User: The target is the plasmid maintenance system killer protein from Bradyrhizobium.

Target sequence: MNTFADERTEDVFHGRHRTDVPESVARRAARQIDILLAAARLEDCRIAGRGRIAKRRNTAPPTFCCNTEGQWWITFQWQLEKAVNIALEDTG

Starting nanobody, numbered sequentially like the target: QVQLQESGGGLVQAGGSLRLSCAVSGSDIYVLLMGWYRQAPGKQREFVASIAIYGNTFYRDSVKGRFTISRDNAKNTVYLQMNSLKPEDTAVYYCNARVLPSRGSSNVQDYWGQGTQVTVSS

Modelled complex:
Amino acid sequence: MNTFADERTEDVFHGRHRTDVPESVARRAARQIDILLAAARLEDCRIAGRGRIAKRRNTAPPTFCCNTEGQWWITFQWQLEKAVNIALEDTG
Amino acid sequence: QVQLQESGGGLVQAGGSLRLSCAVSGSDIYVLLMGWYRQAPGKQREFVASIAIYGNTFYRDSVKGRFTISRDNAKNTVYLQMNSLKPEDTAVYYCNARVLPSRGSSNVQDYWGQGTQVTVSS
């Protein structure tokens, strides 16, 4: 199972420069991803979403999401007591 | 290769304090997810505390307010300060380091220390 769904998300987390992600979004996303990676329970992931984690409908396995900024969202799945397939997505 | 060495365990009376240390070699701790787990006889290993790369901390509910995870990047060491110890905290405590994937890599790797015994007498 992959920790990051794509190279953009991995680069954002590690602080690598990306021209396709606003700096404020990248910084906030890196902090949210850090929380997701360190969480021991799905409930703890709510801290990344400022108390809100939504379940995306009709996904298998279940996909959760939280807002980063504006139309930017982080999605992830919870498997084997950890966050996997973490993606930073522009929904706009 | 990441290697972890726990120390600081021992026998302590209920209400007492201990500080566990986890010295890390083979990688800098500021790029690792560090955590503490424990295992009592006859039970499954359970999460105790973790510290995220950017500094957020997480705790098992039963230790929240009594235990504090911290790190010293200059000493490449993670700590678990355990206060107000109870007999139910008796366990072998394990340090965990989780190496996150970099570009071209596929999976998280977990490394474990050999453990340090904490015994809390009533």

Model: Every structure and binding outcome here is a computed prediction, not a measurement.

User: In the first trial, how would binding shift if the binder took on Y54A?

Model: It is predicted to weaken greatly. Tyr54, in CDR2, rests against target Phe13, Ala30, Arg31 and Asp34, and hydrogen-bonds to the Phe13 backbone. Alanine yields no reliable pose, suggesting that the ring is an anchor.

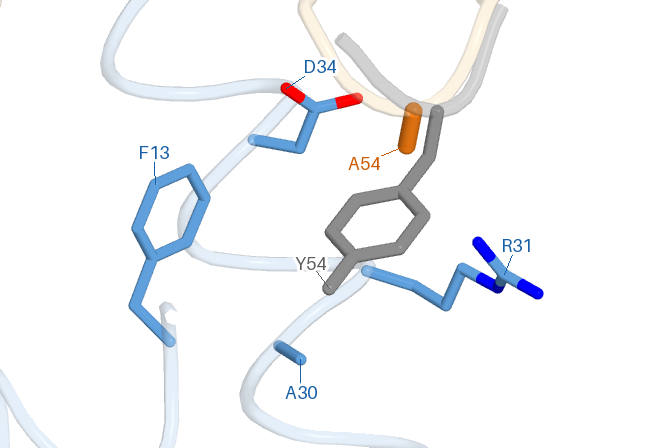
Y54A beside target Phe13, Ala30, Arg31 and Asp34, with the old side chain gray, the new orange and the target blue. Dashes in these pictures mark polar contacts in a single prediction; the description keeps to bonds found in a majority of the models.

User: Up, down or flat: binding after Y54W?

Model: Down, in the prediction, with no dependable pose. Tryptophan is aromatic but bulkier and lacks the hydroxyl, so the site may need tyrosine's particular shape and chemistry.

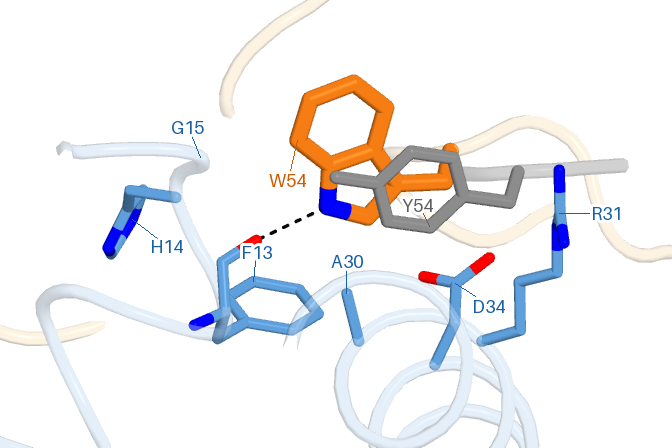
Y54W near target Phe13, Arg31 and Asp34.

User: Is the P101R variant likely to gain or lose affinity?

Model: Likely to gain, and it becomes the working design. In CDR3, Pro101 lies against target Thr3 and Phe4 and makes a backbone hydrogen bond to His14. Arginine only grazes the target, and binder Arg103 loses its salt bridge to target Asp11. However, binder Gly55 and Asn56 gain hydrogen bonds to target Asp34, so the benefit may be indirect.

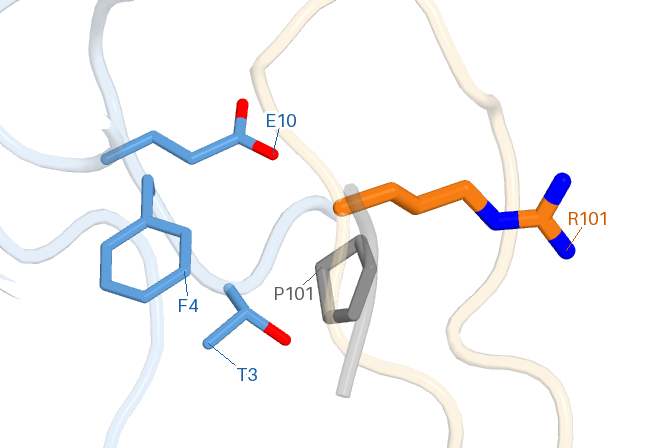
P101R near target Thr3, Phe4 and Glu10.

User: Does the S105Q variant lose affinity?

Model: Yes, a loss is predicted, and the pose becomes uncertain. Ser105 in CDR3 only brushes target Asn2, which does little to explain it.

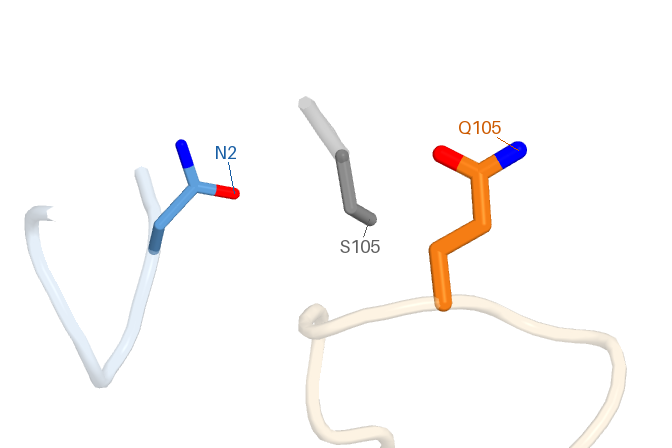
S105Q beside target Asn2.

User: Do D28N, I53L and Q109D together favour or disfavour binding?

Model: They disfavour predicted binding, leaving no trustworthy pose. Asp28 in CDR1 and Gln109 in CDR3 have no stable target contacts, while Ile53 in CDR2 touches target Phe13 and bonds through its backbone to Asp34. No single mutation can be blamed.

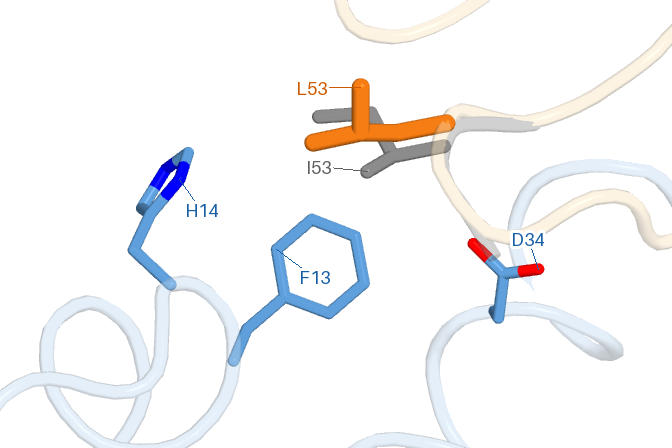
I53L beside target Phe13, His14 and Asp34.

User: How would I53L alone change the interaction?

Model: It is expected to weaken it. Leucine keeps both of isoleucine's contacts, but others disappear: binder Phe58 with target Ala39, binder Leu100 with target Leu37, and the salt bridge from binder Asp61 to target Arg41. The different branching may subtly reseat the binder.

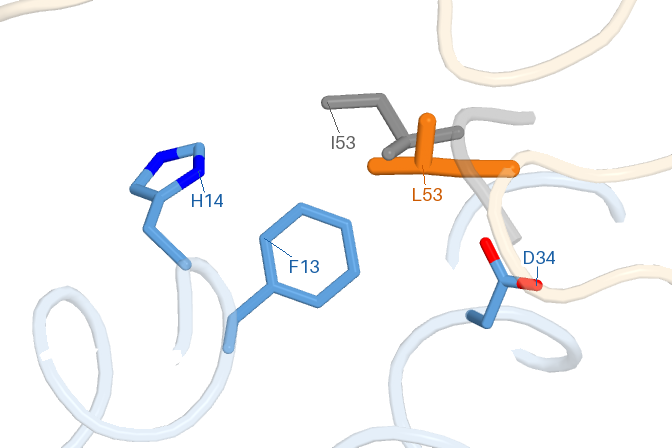
I53L with target Phe13, His14 and Asp34.

User: How would binding shift with L33V, I53L and Q109D?

Model: It is predicted to strengthen, and all three enter the working design. Val33 in CDR1 still meets target Leu37, Leu53 keeps its contacts, and Asp109 has no steady partner. Binder Leu32 and Arg103 gain packing against target Phe4 and Arg16 respectively, while binder Leu100 trades target Leu37 for Glu10. Since I53L fares worse in its earlier settings, the smaller valine may accommodate it, though L33V is not tested alone.

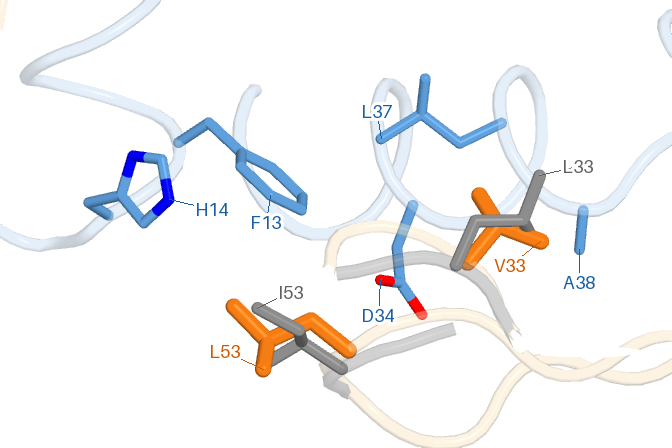
I53L and L33V near target Phe13, Asp34 and Leu37.

User: Up, down or flat after F58Y?

Model: Sharply down in the prediction, with no reliable pose. Phe58 in CDR2 covers a largely nonpolar patch formed by target Ile35, Ala38, Ala39, Asp44 and Ile47. An added hydroxyl may crowd it or be buried without a partner.

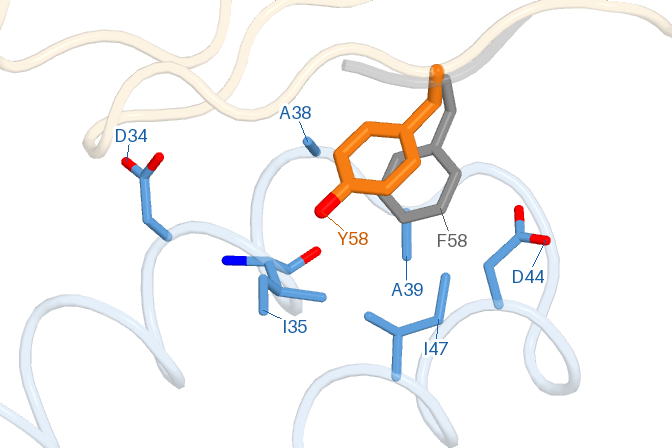
F58Y among target Ile35, Ala38, Asp44 and Ile47.

User: Is F58L likely to gain or lose affinity?

Model: Likely to lose. Leucine touches target Ala39, Ala40 and Asp44 but gives up Ile35, Ala38 and Ile47. Being nonpolar seems insufficient without the ring's reach.

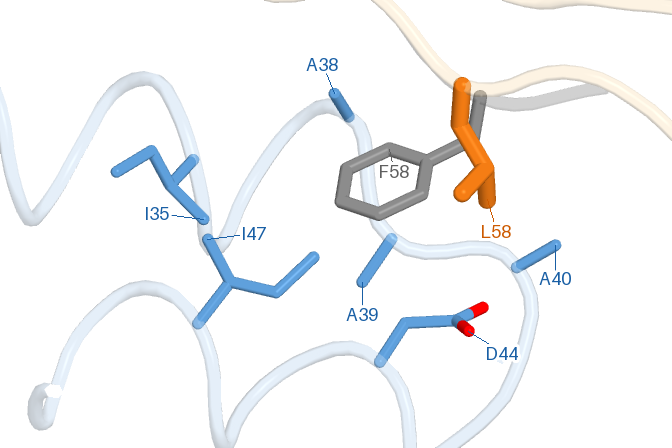
F58L near target Ile35, Ala39, Ala40, Asp44 and Ile47.

User: Does the variant with N56H, R98W and S106Q lose affinity?

Model: Yes, heavily in the prediction, and no convincing pose emerges. Asn56 in CDR2 hydrogen-bonds to target Asp34 and touches Ile35. In CDR3, Arg98 lies against target Lys82 and Ser106 against target Asn2. Bulkier replacements could crowd any of these sites.

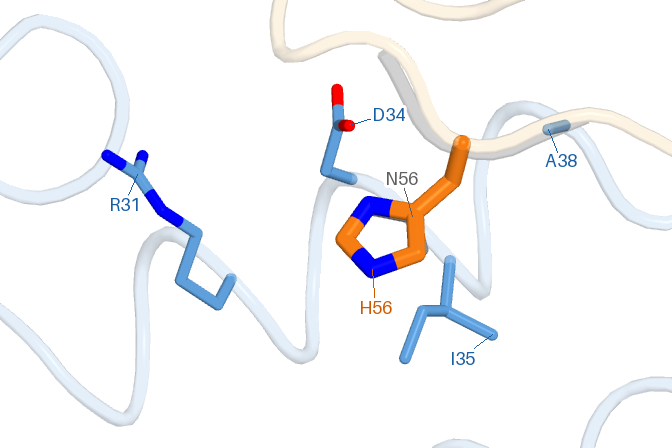
N56H beside target Asp34, Ile35 and Ala38.

User: Do L53V, L100V and R103S favour or disfavour binding?

Model: Neither, as predicted binding stays about level, and they are not adopted. Val53 keeps leucine's contacts. In a shifted pose, Val100 in CDR3 leaves target Glu10 for Phe4, Phe13 and Leu37, with a backbone bond to His14. Ser103 loses both the packing against target Arg16 and the like charge beside it. Gains and losses may cancel.

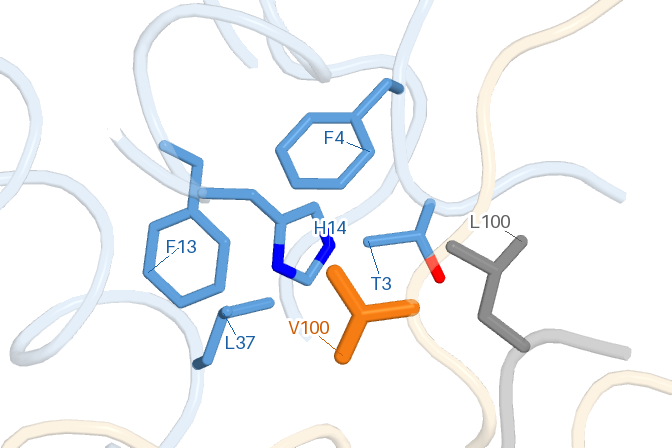
L100V near target Phe4, Phe13, His14 and Leu37.

User: How would L53V, Y54F and S102K change the interaction?

Model: They would probably weaken it. Val53 and Phe54 both lose touch with target Phe13, and Phe54, lacking a hydroxyl, makes no hydrogen bond to its backbone. Lys102, like the serine, only skims target Glu10. This fits a role for the hydroxyl without isolating it.

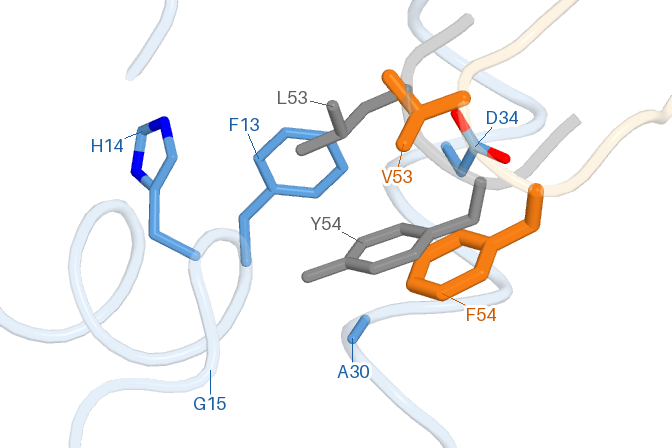
Y54F and L53V near target Phe13, Ala30 and Asp34.

User: How would binding shift with A52Q?

Model: It is predicted to weaken greatly. Ala52 in CDR2 nestles against target Asp34 and Ala38. Glutamine keeps only Ala38 and the binder sits differently, suggesting too little room for a long side chain.

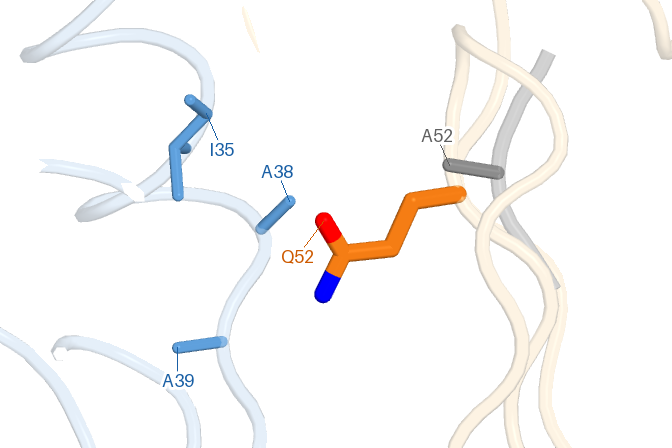
A52Q near target Ile35, Ala38 and Ala39.

User: Up, down or flat after R98L?

Model: Far down, in the prediction, without a dependable pose. Leucine removes a like charge beside target Lys82, which might seem helpful. But Arg98 also packs against that lysine, and its length or polar tip may matter more.

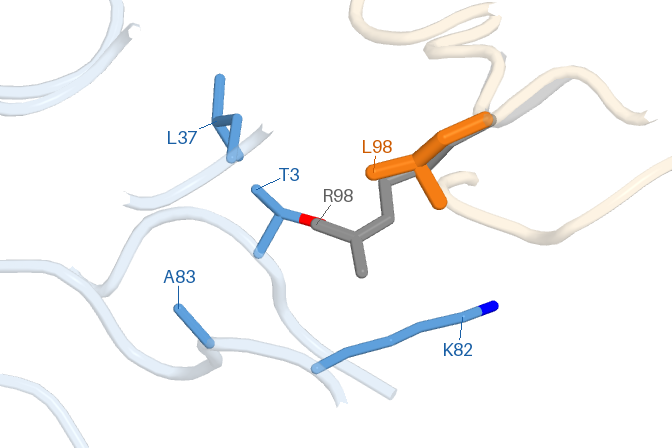
R98L near target Thr3, Lys82 and Ala83.

User: Are Y30S, L32P and A52P together likely to gain or lose affinity?

Model: Likely to lose a great deal. In CDR1, Ser30 drops tyrosine's contact with target His14, and Pro32 swaps target Thr3 and Phe4 for Phe13. Pro52 keeps alanine's contacts, but the pose shifts. Binder Leu53 loses its hold on target Phe13 and Asp34, and binder Tyr54 its bond to the Phe13 backbone. The prolines may distort the loops.

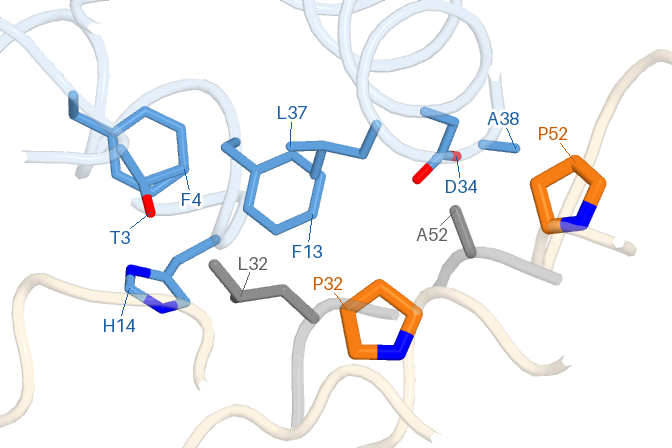
L32P and A52P near target Phe4, Phe13, Asp34 and Ala38.

User: Does the variant with L100Y, R103S and D110T lose affinity?

Model: Yes, a large loss is predicted. Tyr100 adds a hydrogen bond to target Glu10, but Ser103 leaves target Arg16, and Thr110 in CDR3 loses aspartate's salt bridge to target Lys82. Since R103S also appears in a neutral trial, the broken bridge or the bulky tyrosine seems the likelier cause.

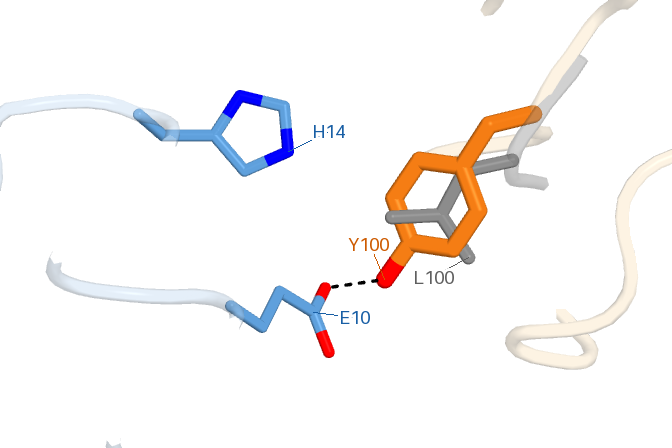
L100Y beside target Glu10 and His14.

User: Does N56T favour or disfavour binding?

Model: It strongly favours predicted binding and joins the working design. Threonine keeps asparagine's hydrogen bonds to target Asp34 and its packing against Asp34 and Ile35, and adds Ala38. Its hydroxyl and methyl plausibly suit a spot where an acid borders nonpolar residues.

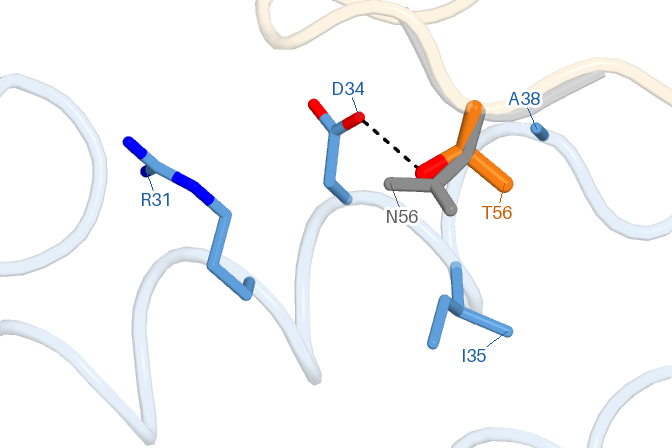
N56T beside target Asp34, Ile35 and Ala38.

User: Which design is best overall?

Model: The one carrying L33V, I53L, N56T, P101R and Q109D. It is predicted to bind far better than the start, with a confidently modelled interface.

Final sequence: QVQLQESGGGLVQAGGSLRLSCAVSGSDIYVLVMGWYRQAPGKQREFVASIALYGTTFYRDSVKGRFTISRDNAKNTVYLQMNSLKPEDTAVYYCNARVLRSRGSSNVDDYWGQGTQVTVSS

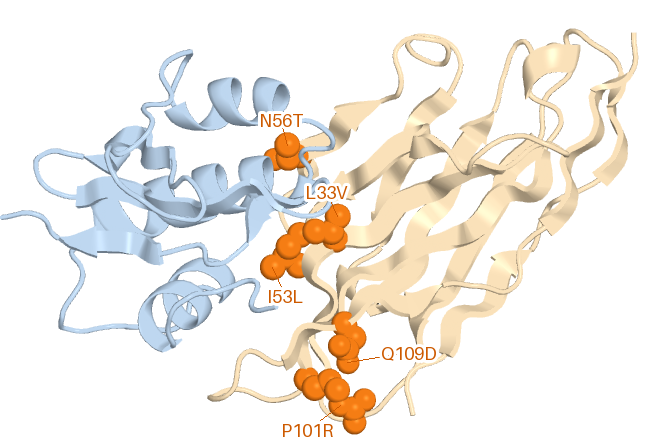
The final complex, with the target pale blue, the binder pale orange and the changed side chains as orange spheres.

User: What does this target want from a binder?

Model: The predictions favor a close CDR2 fit over target Phe13 and the helix bearing Asp34, Ile35 and Ala38. On the binder, that means tyrosine at 54 for packing and hydrogen bonding, phenylalanine at 58 for the nonpolar patch, compact polar threonine at 56 and small alanine at 52. The backbone from 53 to 56 hydrogen-bonds to target Asp34, and Leu53 is favored only alongside Val33 and Asp109.

In CDR3, they favor arginine over proline at 101 and keeping Arg98, which in the final model hydrogen-bonds to target Thr3 and the Ala83 backbone. Binder Asp110 supplies a salt bridge to target Lys82.

They disfavor resizing the rings at 54 and 58, a hydroxyl on the ring at 58, leucine at 98, and glutamine at 52 or 105. Prolines at 32 and 52 are also suspect, though tested only in combination.